The target is a terminase from Pandoraea, or possibly one domain of it.

Target sequence: MTHIAHLEISPRQTGKTHRLMLAAMRHAGDGQPTVFVSSLARHLRPQLQRHGIVTIRDGNAEVPETHRAADAVWFYDEFDWIEGVQVREGAYYATTARYLRSAEDLFEGDDILARLLRANGWRCEKHFMNDPPVYRYMAADFRRATDPDAFRCLVLGEYLK

Starting binder sequence: GSRELVPEATEALRLNDSKRFNEVIKKLEDLEKKEKDPEEKKVIKTEISALKDFGEGLSLYRKEKSNQ

Folding the sequences together gives this model.
Amino acid sequence: MTHIAHLEISPRQTGKTHRLMLAAMRHAGDGQPTVFVSSLARHLRPQLQRHGIVTIRDGNAEVPETHRAADAVWFYDEFDWIEGVQVREGAYYATTARYLRSAEDLFEGDDILARLLRANGWRCEKHFMNDPPVYRYMAADFRRATDPDAFRCLVLGEYLK
Amino acid sequence: GSRELVPEATEALRLNDSKRFNEVIKKLEDLEKKEKDPEEKKVIKTEISALKDFGEGLSLYRKEKSNQ
């Protein structure tokens, strides 16, 4: 049974990437080979590289031999939006859901979000923006700007129909 | 004030009008620069940041939907 160290499904702009980066720096500081996967890799690499963290754009990119070891710790930022995501022992995962899944897909589907939820016993963290007054009036405008499904994923952090 | 510009920016996003969106963002950035009250300046910064992030997310969502 694969142990998931962290699974978070949250709205956008809720600090997901920052939480993953802090955890990655702790593991690297403990001497563990650490791989950080993010579509923002080019932007994040200067800071993460100072800690010896290998930073790549998706899960299919090559990593140095030192980071292919079984004890390497993997971090998948926005995993529903990138390619090459794998269910790995002790790995960290955070995303905003790309679309809403049916219950059938979550129970039996092969997509990565469904697989991670099943592997993690149907548990995940969800964080909301810490400035509620500003976000509250802006959420009303965001709801009007898009269809209900997009709002549920992007603003509410939902993943189930 | 900036609260009046937020609905204009979200309307531009609803219409998928990136040119109008960027124009409203620029107006918000100008207001933020001129604002002397630190609390109000922080509010405008938050509004700009949230609009840009939501706009990026909406753009990605629309692209994925059109590919299906």

All structures and effects on binding described here are inferred by computation, not observed in experiments.

## Trial 1: position 49

In this binder, p.Ser49Asp is predicted to leave binding about the same. Ser49, in the binder's third helix, hydrogen-bonds to target Gln13, and Asp49 reaches the same residue through a backbone hydrogen bond. The added charge brings no evident advantage. The starting design remains the template, the best design so far, on which the next change is made.

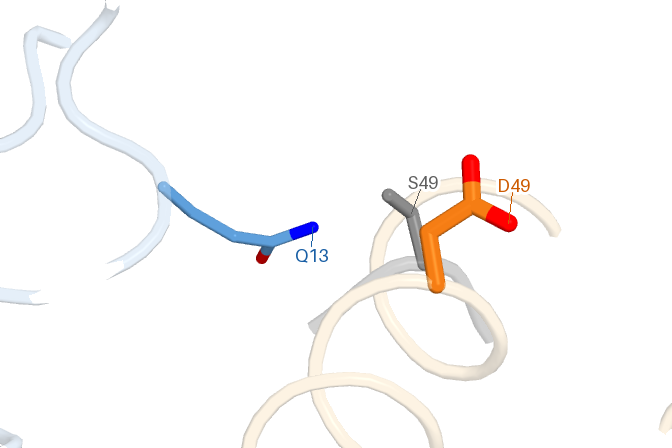
The p.Ser49Asp change beside target Gln13, with the old side chain in gray, the new one in orange and target residues in blue. These views use one predicted model apiece and draw its polar contacts as dashes; a bond that most other predictions lack is treated as absent in the text.

## Trial 2: position 53

The substitution p.Asp53Ala in the binder is predicted to strengthen binding to the target. Asp53 lies against target Arg12 and Gln13 and forms a salt bridge with Arg12. Alanine gives up the bridge but keeps a backbone hydrogen bond to Arg12, while binder Ser49 settles against Gln13 and binder Phe54 against Arg12. A small side chain may let the helix fit this target loop more comfortably. Ala53 enters the template.

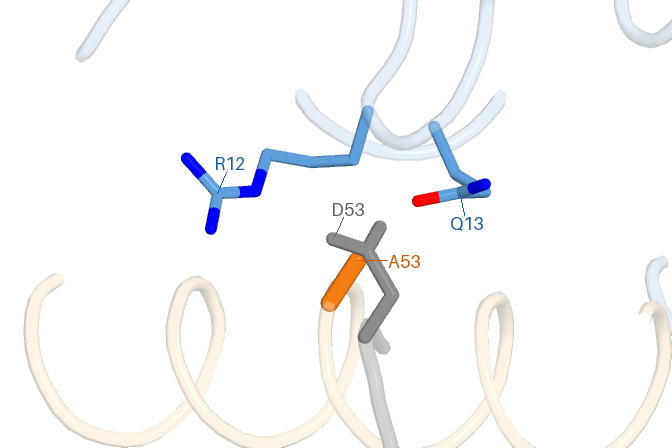
The p.Asp53Ala change beside target Arg12 and Gln13.

## Trial 3: positions 55 and 56

Once p.Gly55Phe and p.Glu56Met are made, the predicted interaction with the target is severely undermined. In the template, binder Gly55 only grazes target Phe142, and binder Glu56 forms a salt bridge with target Arg12. The variant cannot be placed reliably on the target, so its contacts are unknown. Added bulk and lost charge are both plausible causes, and neither change is kept.

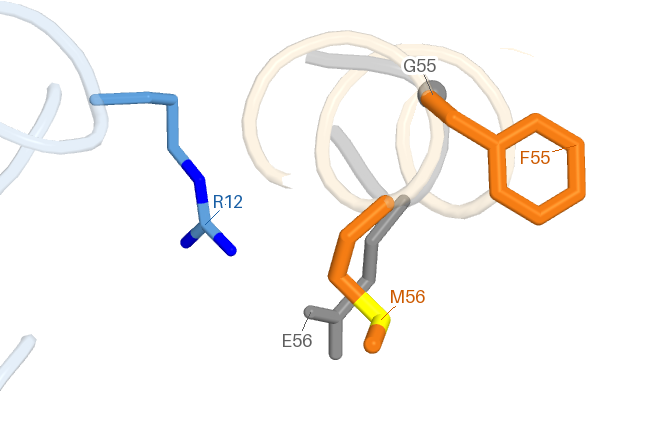
The p.Gly55Phe and p.Glu56Met changes, shown with target Arg12.

## Trial 4: positions 50 and 64

Owing to p.Ala50Tyr and p.Glu64Trp, the modelled complex strengthens greatly. Binder Ala50 touches only target Met138, whereas tyrosine spreads across target Gln13, Met129, Val134, Tyr135, Met138 and Phe142. Its ring seems to fill a largely hydrophobic space that alanine leaves open. Near the binder's C-terminus, Trp64 trades glutamate's salt bridge with target Arg98 for contact with target Tyr99. The credit cannot be divided between the changes, and both join the template.

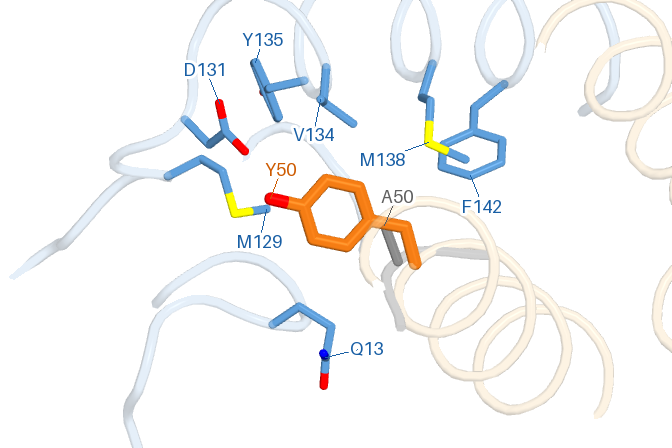
The p.Ala50Tyr change among target Gln13, Met129, Val134, Tyr135, Met138 and Phe142.

## Trial 5: positions 50 and 51

In this binder, p.Tyr50Ile with p.Leu51Tyr is predicted to reduce binding sharply. Ile50 keeps target Met129, Tyr135 and Met138 but loses Gln13, Val134 and Phe142. Tyr51 retains leucine's contact with target Met138 but not with Phe142. In the binder's first helix, Val6 and Thr10 also lose contacts. Moving the ring along by one residue apparently spoils the fit, and the template is unchanged.

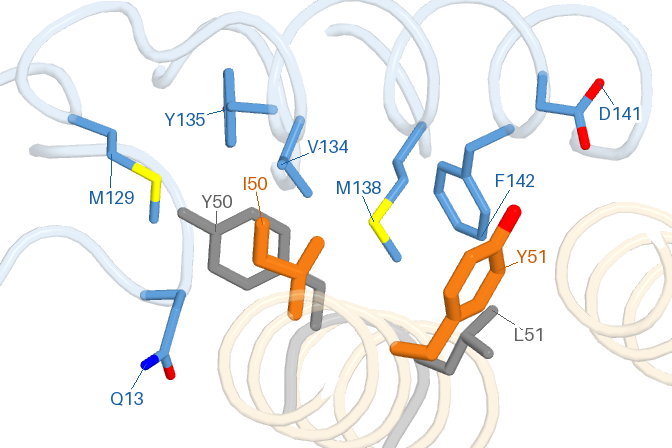
The p.Tyr50Ile and p.Leu51Tyr changes near target Met129, Tyr135, Met138 and Phe142.

## Trial 6: positions 47 and 49

The pair p.Glu47Pro and p.Ser49Thr in the binder greatly weakens predicted binding to the target. Pro47 still touches target Met138 but loses glutamate's hydrogen bond to target Tyr137, which binder Arg3 also leaves. Thr49 rests against target Gln13 without serine's hydrogen bond. Proline tends to disrupt helices, making it a likely contributor, though it is not tested alone. Both changes are dropped.

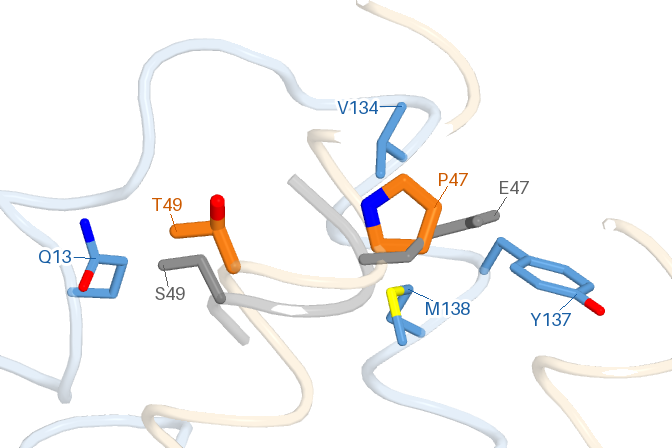
The p.Glu47Pro and p.Ser49Thr changes with target Gln13, Tyr137 and Met138.

## Trial 7: positions 7 and 60

Once p.Pro7Ser and p.Leu60Gln are made, the predicted interaction is strengthened. Binder residue 7, in the first helix, hardly reaches target Asp141 in either form. Gln60 keeps leucine's contact with target Trp81 and adds packing and hydrogen bonding, including a backbone bond, to target Arg98. Binder Trp64 now meets Arg98 too. The amide plausibly suits this partly polar site, although replacing a helical proline could also help. Both changes are carried forward.

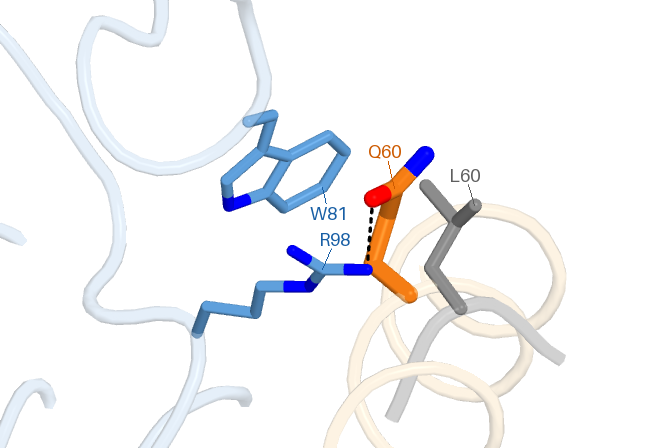
The p.Leu60Gln change beside target Trp81 and Arg98.

## Trial 8: positions 47 and 61

Owing to p.Glu47Ser and p.Tyr61Phe, the modelled complex weakens considerably. The short Ser47 loses the hydrogen bond to target Tyr137 and only skims target Val134 and Met138. Phe61 still lies against target Asp147, Asp149 and Ala150, but lacks the hydroxyl that bonds to Asp147. Either lost bond could matter, and the template keeps Glu47 and Tyr61.

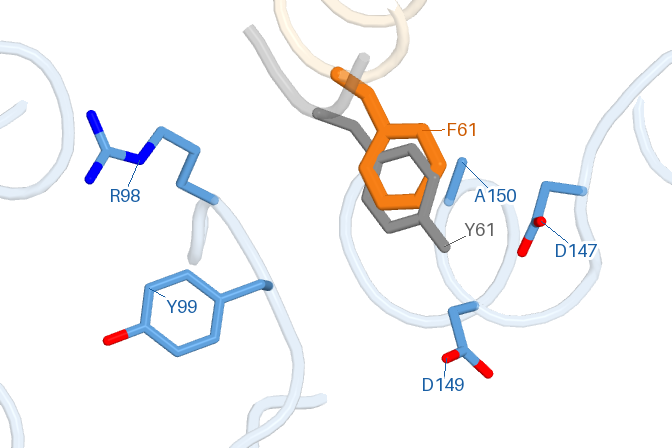
The p.Tyr61Phe change near target Asp147, Asp149 and Ala150.

## Trial 9: positions 53 and 64

In this binder, p.Ala53Asp with p.Trp64Phe is expected to reduce binding. Asp53 regains its salt bridge with target Arg12, but binder Glu56 loses its own, so the bridge is only exchanged. Phe64 meets target Arg98 and Tyr99 as tryptophan does, with a smaller ring, and binder Gln60 loses its backbone bond to Arg98. The result agrees with trial 2, though Phe64 may share responsibility. Neither change is kept.

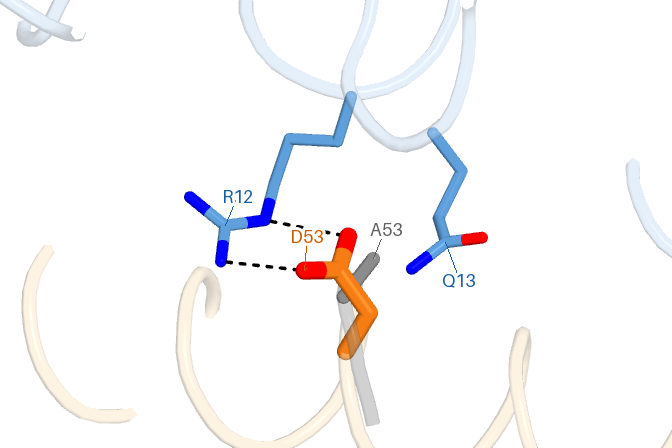
The p.Ala53Asp change next to target Arg12 and Gln13.

## Trial 10: position 53

The single change p.Ala53Arg in the binder is predicted to weaken binding greatly. Arg53 keeps the backbone hydrogen bond to target Arg12 but brings a positive charge close to it. Binder Tyr50 also shifts from target Phe142 toward Val134. Repulsion and bulk together probably explain the loss, consistent with a site that prefers a small, neutral residue. Ala53 stays.

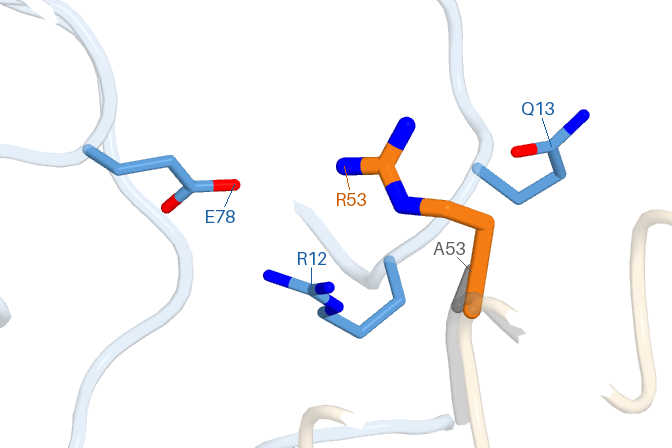
The p.Ala53Arg change with target Arg12, Gln13 and Glu78.

## Trial 11: positions 14 and 53

Once p.Arg14Lys and p.Ala53Arg are made, the computed interaction is badly undermined. Lys14, in the binder's first helix, touches target Ala145 just as arginine does. Arg53 again sits near the like charge of target Arg12, now without the backbone hydrogen bond. Since Arg53 alone causes a large predicted loss, this trial says little about lysine. The template stands.

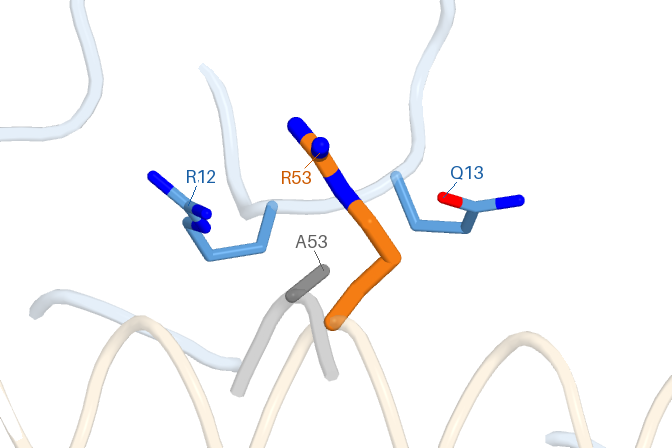
The p.Ala53Arg change beside target Arg12 and Gln13.

## Trial 12: position 3

Owing to p.Arg3Phe, the modelled complex weakens. Both side chains, at the start of the binder's first helix, lie against target Tyr137, so the contacts do not explain the difference. A flexible, charged residue may simply suit this end of the helix better than a hydrophobic ring. Arg3 is retained.

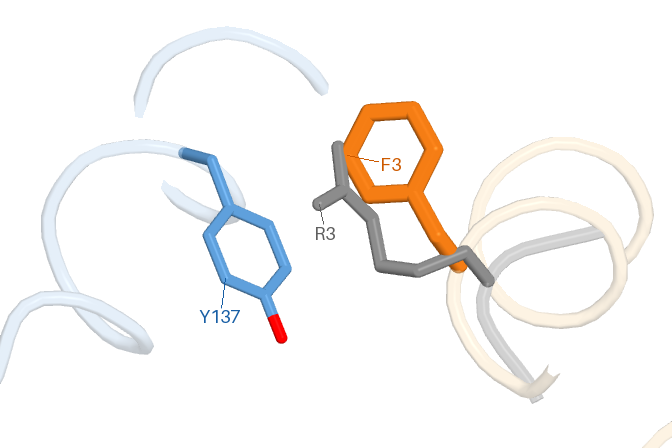
The p.Arg3Phe change against target Tyr137.

## Trial 13: positions 43 and 65

In this binder, p.Val43Ala with p.Lys65Glu is predicted to reduce binding drastically. In the template, binder Val43 touches target Val134, and binder Lys65 forms a salt bridge with target Asp147. No dependable arrangement emerges for the variant. Alanine would offer less hydrophobic surface and glutamate could repel Asp147, but both explanations rest on the template's structure. The changes are discarded.

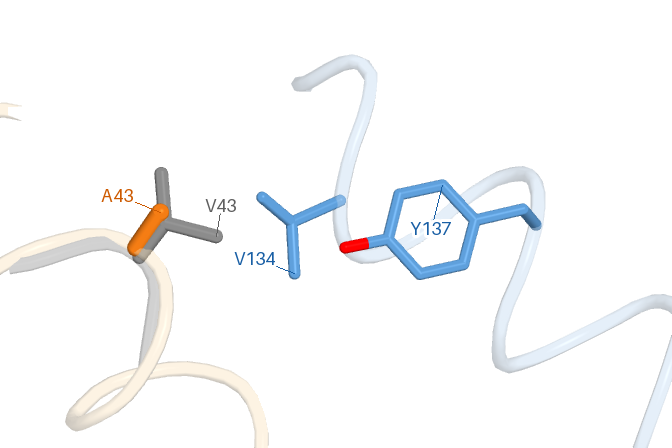
The p.Val43Ala change near target Val134 and Tyr137, with the variant laid onto the template's pose.

## Trial 14: positions 14 and 64

The combination of p.Arg14Tyr and p.Trp64Val in the binder markedly weakens predicted binding. Binder Arg14 normally rests against target Ala145, and binder Trp64 against target Arg98 and Tyr99. The variant's position on the target is too uncertain to read contacts from. Valine may be too small to replace tryptophan, or tyrosine may fit poorly at 14. The template stays as it is.

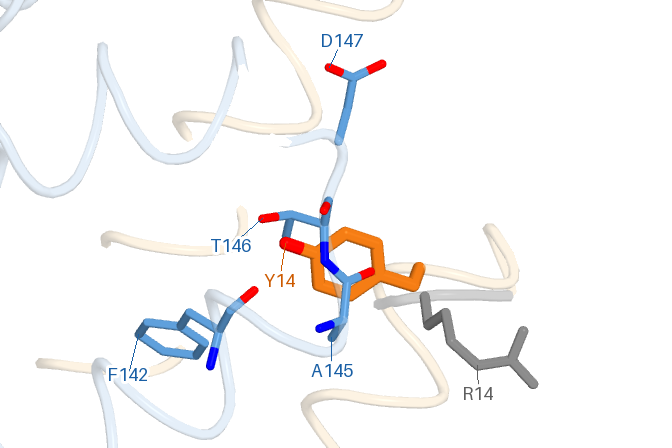
The p.Arg14Tyr change near target Phe142, Ala145, Thr146 and Asp147, with the variant superposed on the template's pose.

## Trial 15: position 56

Once p.Glu56Met is made, the predicted interaction is undermined. Methionine cannot form glutamate's salt bridge with target Arg12 and makes only glancing contact with it. Binder Tyr50 also loses target Phe142, and binder Gln60 its backbone bond to target Arg98. This isolated change suggests that the acid is useful, and Glu56 stays. The larger loss in trial 3 hints that Phe55 adds harm, although that template was different.

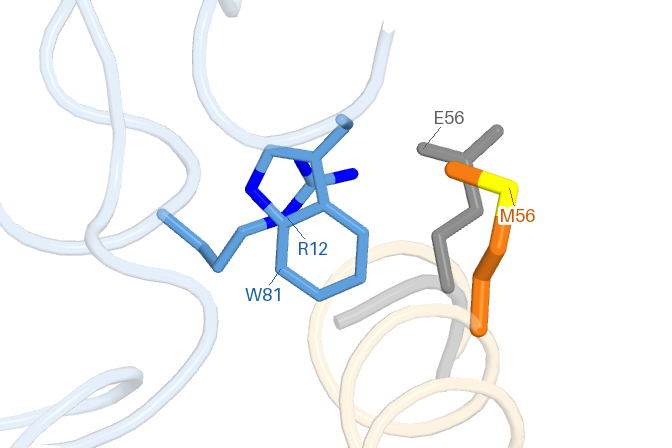
The p.Glu56Met change with target Arg12 and Trp81.

## Trial 16: positions 53 and 60

Owing to p.Ala53Asp and p.Gln60Arg, the complex is expected to weaken. As in trial 9, Asp53 pairs with target Arg12 while binder Glu56 loses that pairing. Arg60 keeps contact with target Trp81 but gives up glutamine's bonds to target Arg98 and places a positive charge near Arg12. Either change could account for the result, and neither is adopted.

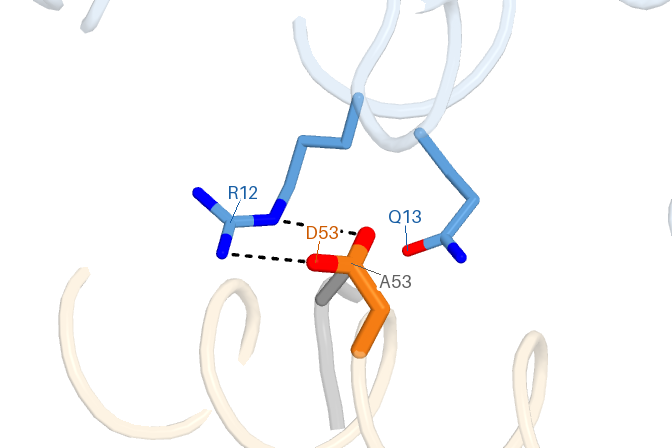
The p.Ala53Asp change alongside target Arg12 and Gln13.

## Trial 17: position 54

In this binder, p.Phe54Arg is predicted to reduce binding steeply. Phe54 nestles among target Phe142, Thr146, Leu154 and Val155. Arginine gains a hydrogen bond to the backbone of target Met138 but loses Thr146 and Leu154, and binder Tyr50 and Leu51 both lose Phe142. The new bond apparently cannot pay for putting a charge into a mostly hydrophobic pocket. Phe54 remains.

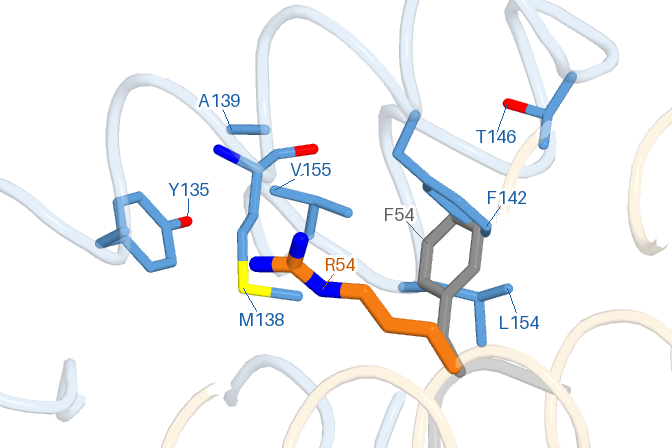
The p.Phe54Arg change among target Met138, Phe142, Thr146, Leu154 and Val155.

## Trial 18: positions 47 and 51

The pair p.Glu47Met and p.Leu51Ile in the binder greatly weakens computed binding. Met47 touches target Met138 but loses the hydrogen bond to target Tyr137. Ile51 keeps target Phe142 and loses Met138, while binder Val43 and Thr46 come away from target Val134. Every replacement of Glu47 loses the Tyr137 bond and fares poorly, which is suggestive, but each comes with a second change. The template is retained.

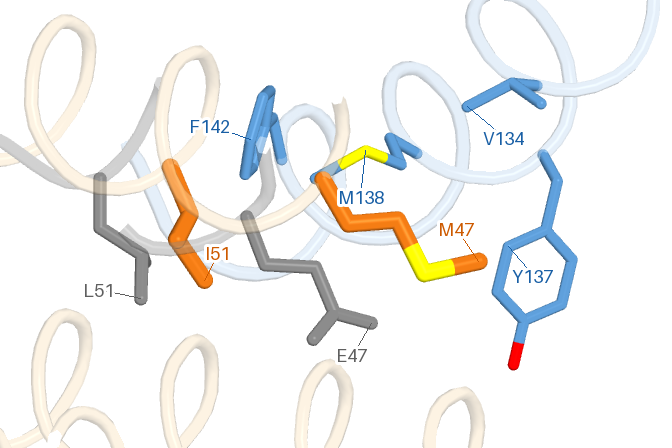
The p.Glu47Met and p.Leu51Ile changes with target Val134, Tyr137, Met138 and Phe142.

## Trial 19: positions 54 and 64

Once p.Phe54Tyr and p.Trp64Phe are made, the predicted interaction is undermined. Tyr54 keeps target Phe142 and Val155 and reaches Arg12, but loses Thr146 and Leu154. Phe64 loses target Tyr99 and only brushes Arg98. The pocket around binder residue 54 may accommodate a hydroxyl poorly, though the smaller ring at 64 could also be responsible. Neither change is kept.

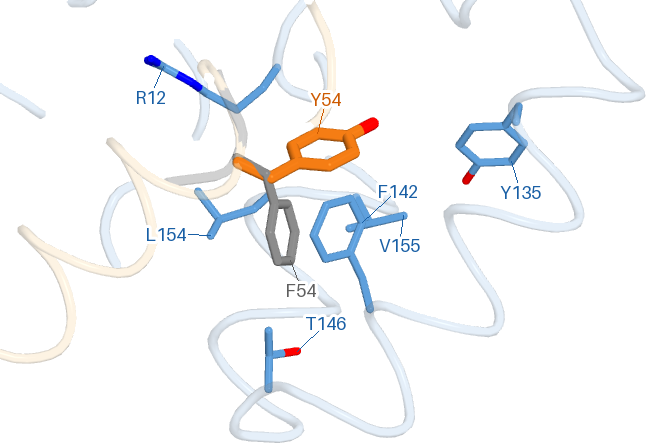
The p.Phe54Tyr change with target Arg12, Phe142, Thr146, Leu154 and Val155.

## The resulting design

The best design is the template from trial 7, carrying p.Pro7Ser, p.Ala50Tyr, p.Asp53Ala, p.Leu60Gln and p.Glu64Trp. It is predicted to bind far better than the starting design, and its interface is modelled with confidence.

Final binder sequence: GSRELVSEATEALRLNDSKRFNEVIKKLEDLEKKEKDPEEKKVIKTEISYLKAFGEGLSQYRKWKSNQ

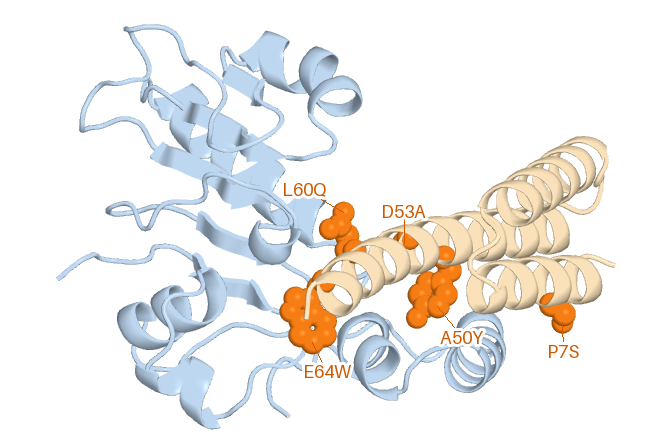
The whole final complex, with the target in pale blue, the binder in pale orange and the side chains that differ from the start as orange spheres.

## What the target wants from a binder

The predictions favor a hydrophobic center on the binder's third helix: a large aromatic such as tyrosine at 50 and leucine at 51 over target Met138 and Phe142, with phenylalanine at 54 reaching target Leu154 and Val155. Beside target Arg12, they favor a small, neutral residue at binder position 53 and an acid at 56.

Around this center, the favored binder residues are Glu47 for target Tyr137, Gln60 for Arg98, Trp64 for Arg98 and Tyr99, and Tyr61 and Lys65 for Asp147. These preferences come from paired changes and are less certain individually. The binder's first helix adds supporting contacts, with arginine preferred over phenylalanine at 3.

The predictions argue most clearly against arginine at binder positions 53 and 54, and against trading the acid at 56 for methionine. More tentatively, they discourage bulk at 55, proline at 47, smaller residues at 50 and 64, and an acid at 65. A new salt bridge or hydrogen bond is not enough for a predicted gain if it disturbs the fit around it.